User: The target is a GIY-YIG domain-containing protein from Photobacterium.

Target sequence: MSEQQSDLESSESSLNTEKLWYVYLIRTRSNSLYCGVTVDVERRFKQHQTGKQGAKSLKGKGPLTLAWSECIGNKRQAMQIEYRIKRLVKAKKEALIQGKWQVTSLLDSI

Starting nanobody, numbered sequentially along the chain: QVQLVESGGGLVQPRGSLRLSCAASGFTIKFHRMSWYRQAPGKEREMVSTITIDEDYTNYSDSVKGRFTISRDNAKNTVYLHMNSLKPEDTAVYYCNARRGLNDPWGQGTQVTVSS

Computed backbone of the complex, before any changes:
């Protein structure tokens, strides 16, 4: 379909434009939640599903589903939000997935 | 190329119904939260409704809650807004948007006019 840019690590060769970064949550077979950051959610999720270029902690834990994603901004902001989300109890992460609160509230407190 | 095309608007009498469609191309809506916004003349664009990824949870602004229903069809790569009990205050241009990025382009929108 559309021409795709290079994956995360190689995309920094692009001139001048800062990439927009996402934070996302992946649900495993055991109903645990994994949090990560990326510039391309669909591509990163497929990497996790195949297991080869995905996170080691997700290997063998399929089927995986993308439970949530949100555009944050630059890499630093996304990593700060990722850190905050990882420290939340599961119930709070589930509420985020369900739209009961917005991740932007974490940006306001940074 | 990412594109969102809204359709289904029109002129309708008060208490009438419309179904809006938002056809997406260049990306897969399955991986994104999808939203409807509207903008009335002289007003700022406001969120109307949002549908989440995982369990298709929905959220609505207070002004449309109980009257509007957002839905998606991932196989058709399309989002819908079913509008019932329409009021003149619902008159606006309606836009859909994916939260793919801060600078995602807006489509042209679809005009909904509810006669007074």
């Amino acid at each position: 379909m559309s021409e795709q840019q290079s994956d995360l690590e190689s995309s920094e060769s692009s001139l001048n434009t800062e990439k927009l970064w996402y934070v996302y949550l992946i649900r495993t077979r055991s109903n645990s939640l994994y949090c990560g950051v990326t510039v391309d959610v669909e591509r990163r999720f497929k990497q996790h599903q195949t297991g080869k270029q995905g996170a080691k902690s997700l290997k063998g834990k399929g089927p995986l589903t993308l439970a949530w994603s949100e555009c944050i901004g630059n890499k630093r902001q996304a990593m700060q939000i990722e850190y905050r989300i990882k420290r939340l109890v599961k119930a709070k992460k589930e509420a985020l997935i369900q739209g009961k609160w917005q991740v932007t509230s974490l940006l306001d407190s940074i | 190329q990412v594109q969102l095309v809204e359709s289904g608007g029109g002129l309708v009498q008060p208490r009438g119904s419309l179904r809006l469609s938002c056809a997406a191309s260049g990306f897969t809506i399955k991986f994104h939260r999808m939203s409807w916004y509207r903008q009335a003349p002289g007003k700022e664009r406001e969120m109307v409704s949002t549908i989440t990824i995982d369990e298709d949870y929905t959220n609505y602004s207070d002004s449309v809650k109980g009257r509007f229903t957002i839905s998606r069809d991932n196989a058709k790569n399309t989002v819908y807004l079913h509008m019932n009990s329409l009021k003149p205050e619902d008159t606006a241009v309606y836009y859909c948007n994916a939260r793919r990025g801060l600078n995602d382009p807006w489509g042209q929108g679809t005009q909904v006019t509810v006669s007074s």

Reply: All structures and all shifts in binding described here are computed predictions, with no measurement to confirm them.

User: What does changing the binder's phenylalanine 31 to tyrosine do?

Reply: It is predicted to be tolerated, with affinity about unchanged. This CDR1 substitution adds a hydroxyl to the aromatic ring. Neither version can be placed reliably on the target, so there are no contacts to compare. The starting design remains the running best.

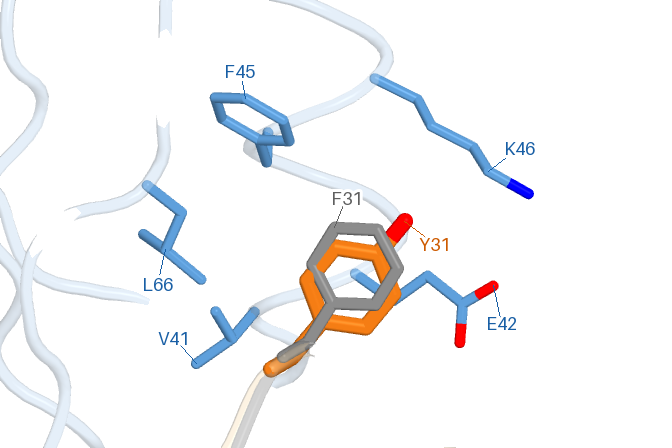
Phenylalanine 31 to tyrosine is shown with target Val41, Glu42, Phe45, Lys46 and Leu66, with the old side chain gray, the new one orange and target residues blue. Throughout, dashed lines are the polar contacts of just the one model drawn; the description keeps to bonds found in a majority of the models.

User: What about arginine 33 to phenylalanine with isoleucine 53 to valine?

Reply: Predicted affinity is lower. CDR1 loses a positive charge and a hydrophobic side chain in CDR2 shrinks, but with no dependable pose, neither can be singled out.

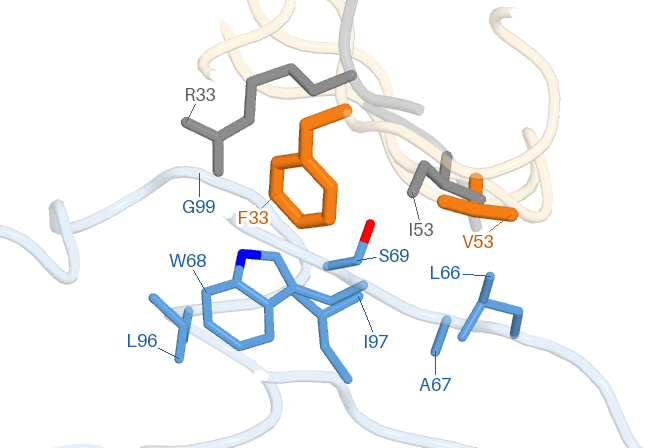
Arginine 33 to phenylalanine and isoleucine 53 to valine appear with target Leu66 through Ser69, Leu96, Ile97 and Gly99.

User: And phenylalanine 31 to asparagine with isoleucine 53 to threonine?

Reply: The pair is predicted to be damaging. Both substitutions replace hydrophobic groups with smaller polar ones. That could remove surface useful for packing, though the binder's placement is too uncertain to tell.

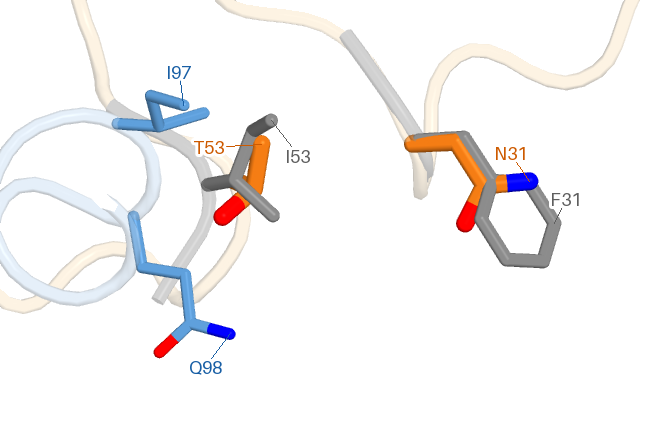
Phenylalanine 31 to asparagine and isoleucine 53 to threonine are shown with target Ile97 and Gln98, the old binder overlaid on the new pose.

User: Suppose phenylalanine 31 to asparagine comes with glutamate 55 to asparagine instead?

Reply: This design also has lower predicted affinity. It gives up the CDR1 ring and a negative charge in CDR2, and no reliable contacts show which matters.

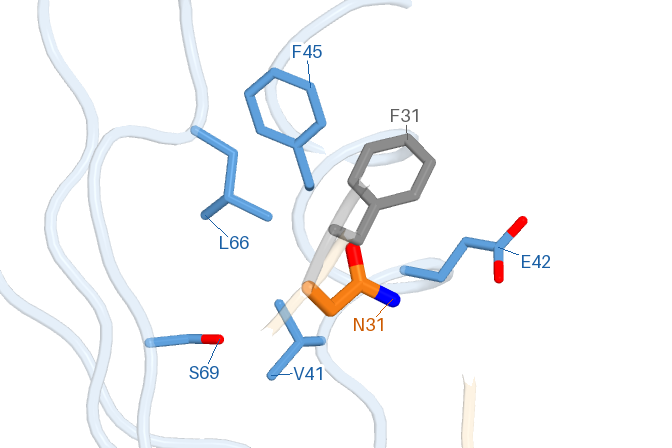
Phenylalanine 31 to asparagine is drawn with target Val41, Glu42, Phe45, Leu66 and Ser69.

User: How does phenylalanine 31 to threonine fare with asparagine 59 to glutamate?

Reply: Together they are predicted to be damaging. The ring gives way to a small polar group while CDR2 gains an acid. The pose stays unresolved, and so does the cause.

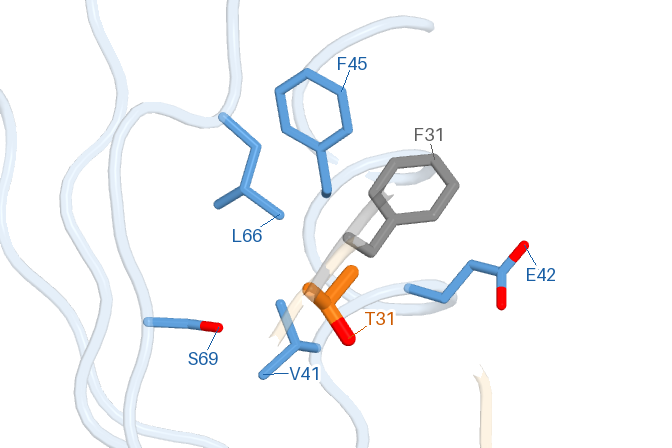
Phenylalanine 31 to threonine appears with target Val41, Glu42, Phe45, Leu66 and Ser69.

User: What happens with tyrosine 57 to valine alone?

Reply: Predicted affinity is lower. Valine is still hydrophobic but lacks tyrosine's reach, flat face and hydroxyl. One of those may be useful at this CDR2 position, although there are no trustworthy contacts to check.

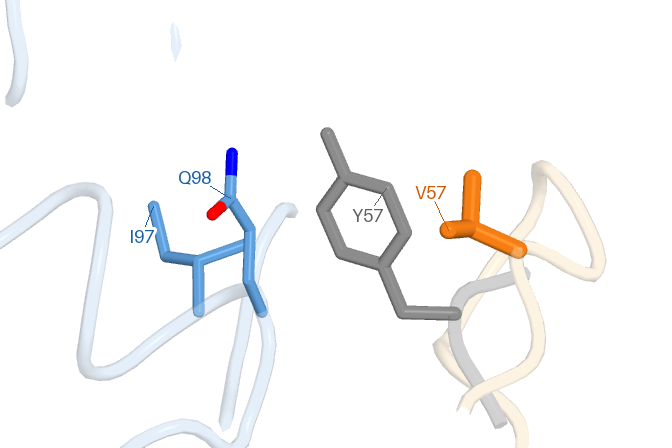
Tyrosine 57 to valine is shown with target Ile97 and Gln98.

User: And phenylalanine 31 to serine with tyrosine 57 to methionine?

Reply: The combination is predicted to be damaging, again without a settled pose. Every design so far that removes the ring at binder position 31 falls behind, while tyrosine holds level. That suggests an aromatic preference, but each removal comes with a second substitution.

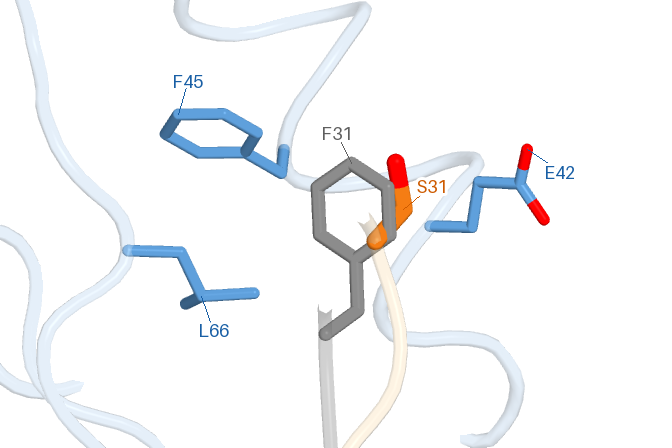
Phenylalanine 31 to serine is drawn with target Glu42, Phe45 and Leu66.

User: What about arginine 33 to tyrosine with leucine 102 to isoleucine?

Reply: Predicted affinity is lower than for the running best. CDR1 trades a charge for a ring, and a CDR3 side chain now branches closer to the backbone. The modelled placement is too doubtful to explain the loss.

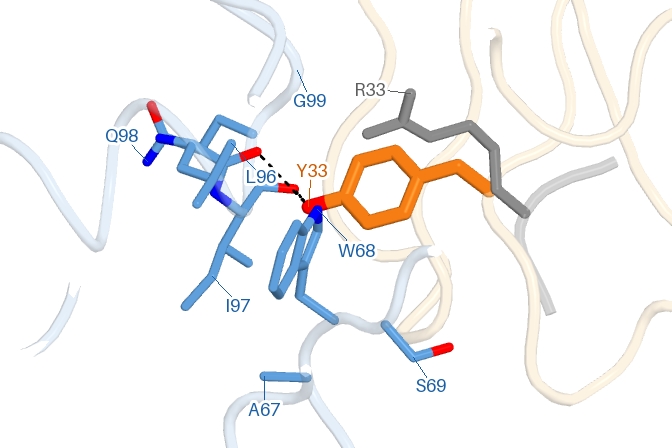
Arginine 33 to tyrosine appears with target Ala67 through Ser69 and Leu96 through Gly99.

User: What does asparagine 59 to tyrosine do by itself?

Reply: It is predicted to be damaging. A large ring replaces a small amide in CDR2, and the binder still finds no clear position that would show why.

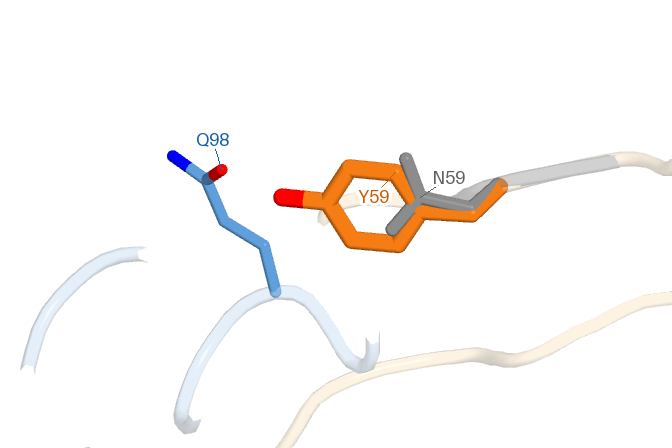
Asparagine 59 to tyrosine is shown with target Gln98, the old binder overlaid on the new pose.

User: And arginine 33 to proline with isoleucine 53 to glutamine?

Reply: Predicted affinity is lower here too. Proline removes a charge and constrains the backbone, while glutamine makes a hydrophobic position polar. Either could contribute, as the pose remains uncertain.

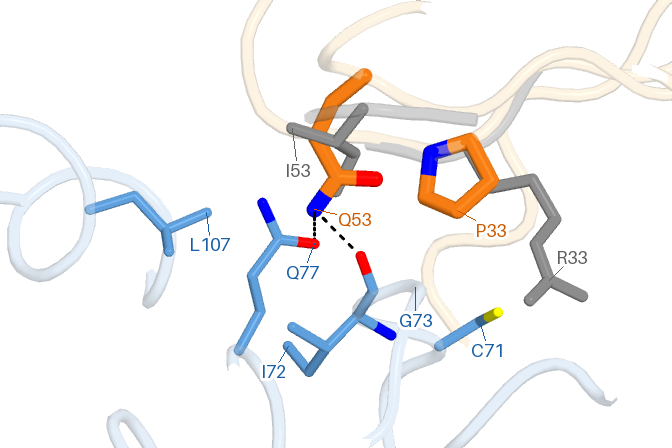
Arginine 33 to proline and isoleucine 53 to glutamine appear with target Cys71, Ile72, Gly73, Gln77 and Leu107, the old binder overlaid on the new pose.

User: How about aspartate 54 to phenylalanine?

Reply: This substitution is predicted to be damaging. A short acid in CDR2 becomes a bulky, uncharged ring, with no reliable contacts before or after. The starting design is still the running best.

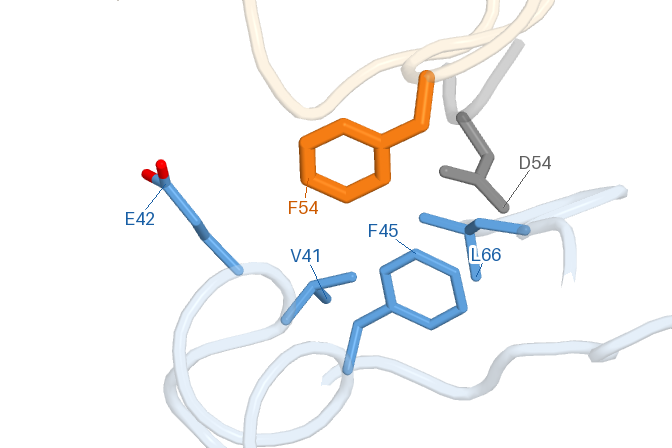
Aspartate 54 to phenylalanine is drawn with target Val41, Glu42, Phe45 and Leu66, the old binder overlaid on the new pose.

User: What does arginine 99 to lysine do?

Reply: Predicted affinity is far higher, and this design becomes the running best. The binder now has a well-defined pose, in which its Lys99, in CDR3, rests against Glu70 on a target strand and hydrogen bonds to Gln102 in a target loop. Both arginine and lysine are positive, so the inference is that the smaller end group fits better than arginine's broad one.

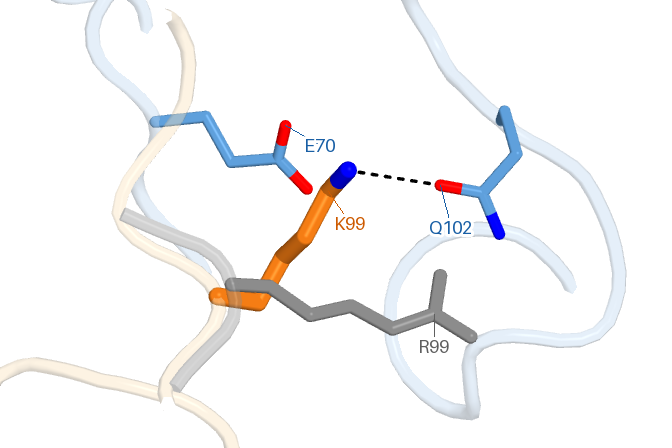
Arginine 99 to lysine is shown with target Glu70 and Gln102, the old binder overlaid on the new pose.

User: With Lys99 kept, what about threonine 28 to phenylalanine?

Reply: It is predicted to be damaging. The binder's Thr28, in CDR1, has no consistent contact with the target, whereas Phe28 lies against Glu42 on a target helix. The added contact does not explain the loss, but it shows that touching more of the target need not help. Thr28 stays.

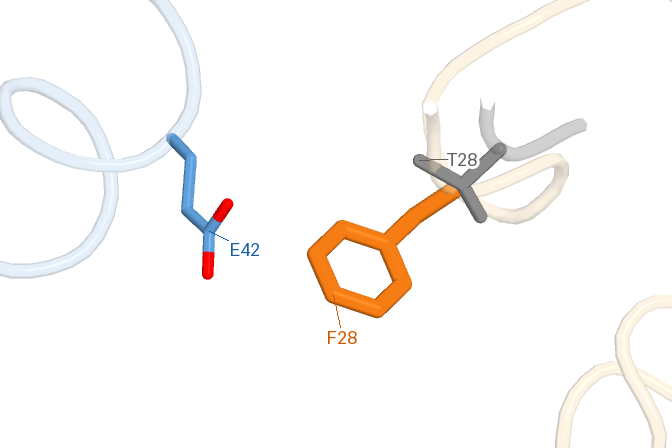
Threonine 28 to phenylalanine appears with target Glu42.

User: And arginine 33 to histidine with arginine 100 to lysine?

Reply: Predicted affinity is far lower, and the pose is no longer reliable. In the running best, the binder's Arg33 forms a salt bridge with target Glu70, hydrogen bonds to the backbone of target Leu96 and sits against target Gly99. Histidine is shorter and mostly neutral, so it would struggle to do the same.

The binder's Arg100 makes a backbone-to-backbone hydrogen bond with target Cys71, which lysine could in principle keep. Losing Arg33 is therefore a plausible cause, but this design does not separate the two substitutions. Both arginines stay.

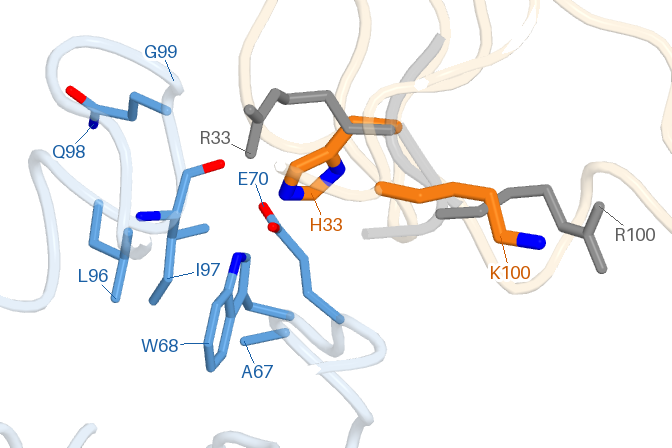
Arginine 33 to histidine and arginine 100 to lysine appear with target Ala67, Trp68, Glu70 and Leu96 through Gly99, the variant overlaid on the earlier design's pose.

User: What if threonine 28 to phenylalanine comes with aspartate 54 to glutamate?

Reply: The pair is predicted to be strongly advantageous and gives a new running best. The binder's Asp54 already forms a salt bridge with target Arg27 and contacts target Ala67. Glu54 keeps both interactions, adds packing against target Arg27 and Thr65, and hydrogen bonds to that threonine. Its extra methylene seems to let the acid reach further across these strand residues.

The binder's Phe28 only grazes target Glu42. Since that substitution alone lowers predicted affinity, the gain points to Glu54, at least alongside Phe28. Both are carried forward.

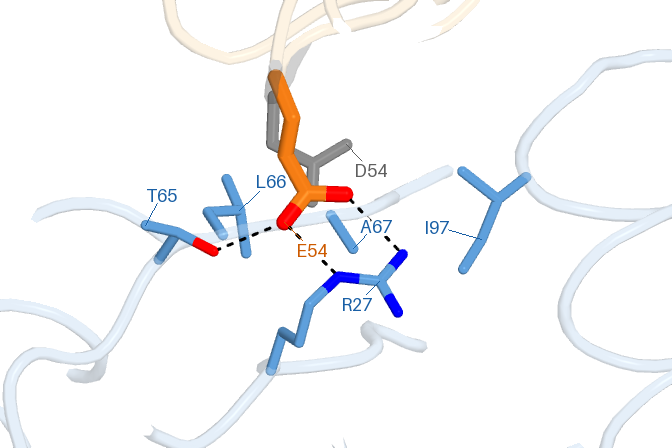
Aspartate 54 to glutamate is drawn with target Arg27, Thr65, Leu66, Ala67 and Ile97.

User: What about phenylalanine 28 to tryptophan with lysine 99 to asparagine?

Reply: Predicted affinity is higher, and both substitutions join the running best. The binder's Trp28 just brushes target Glu42, as Phe28 does. Its Asn99 gives up lysine's packing on target Glu70 and hydrogen bond to target Gln102, making only light contact with target Ser69 and Glu70.

These contacts do not account for the gain, and neither substitution can claim it alone. The result does suggest that lysine's charge and hydrogen bond are dispensable, and that its earlier benefit may come from removing arginine's bulk.

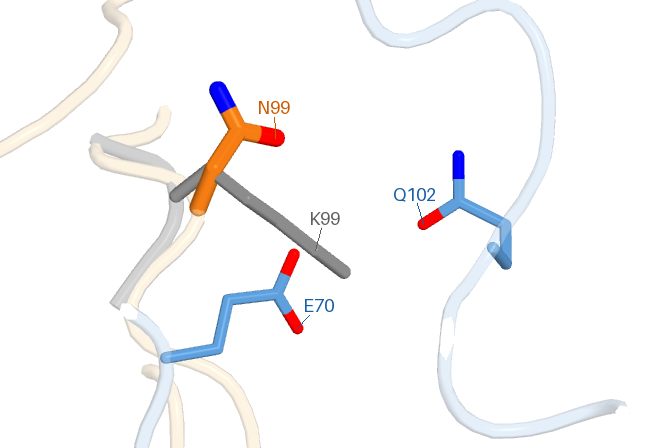
Lysine 99 to asparagine is shown with target Glu70 and Gln102.

User: Which design is best overall, and what does this target want from a binder?

Reply: The best carries Trp28, Glu54 and Asn99, with a confidently modelled interface and far higher predicted affinity than the start.

Final sequence: QVQLVESGGGLVQPRGSLRLSCAASGFWIKFHRMSWYRQAPGKEREMVSTITIEEDYTNYSDSVKGRFTISRDNAKNTVYLHMNSLKPEDTAVYYCNANRGLNDPWGQGTQVTVSS

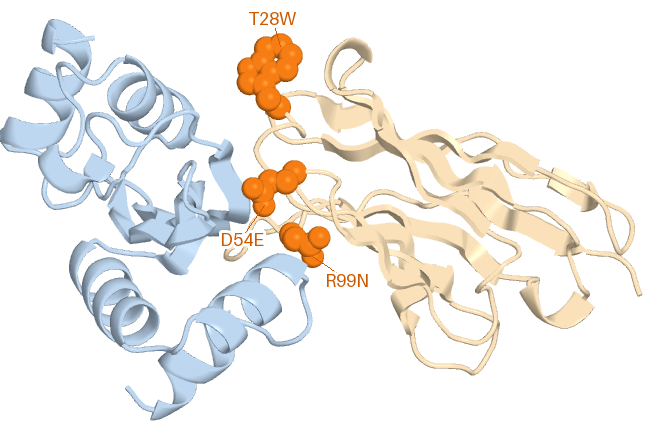
The whole final complex is shown with the target pale blue, the binder pale orange and side chains that differ from the start as orange spheres.

The predictions favor a binder that lies along the target's strand residues from Thr65 to Ile72. In CDR2, they favor a long acid at position 54, pairing with target Arg27 and hydrogen bonding to target Thr65. Beside it, the binder's hydrophobic Ile53 covers target Leu66, Ala67 and Trp68. The binder's small Thr52 meets target Ile97 and Gln98, and its aromatic Tyr57 lies against target Gln98 and Lys100.

In CDR1, a ring appears to suit position 31, where phenylalanine packs against target Glu42 and Leu66 and makes a backbone hydrogen bond to target Ser69. Arg33 seems worth keeping, since every design replacing it loses predicted affinity. However, none changes it alone, and its final contact is packing on target Gly99, without the earlier salt bridge. Position 28 contributes little contact.

In CDR3, the binder's Arg100 and Leu102 both form backbone hydrogen bonds with target Cys71, and the leucine's hydrophobic side chain covers target Cys71 and Ile72. Position 99 appears to need something smaller than arginine.

The predictions argue against arginine at binder position 99 and against pairing His33 with Lys100. They also disfavor Phe54, Val57 and Tyr59, though that evidence comes from designs without a dependable pose.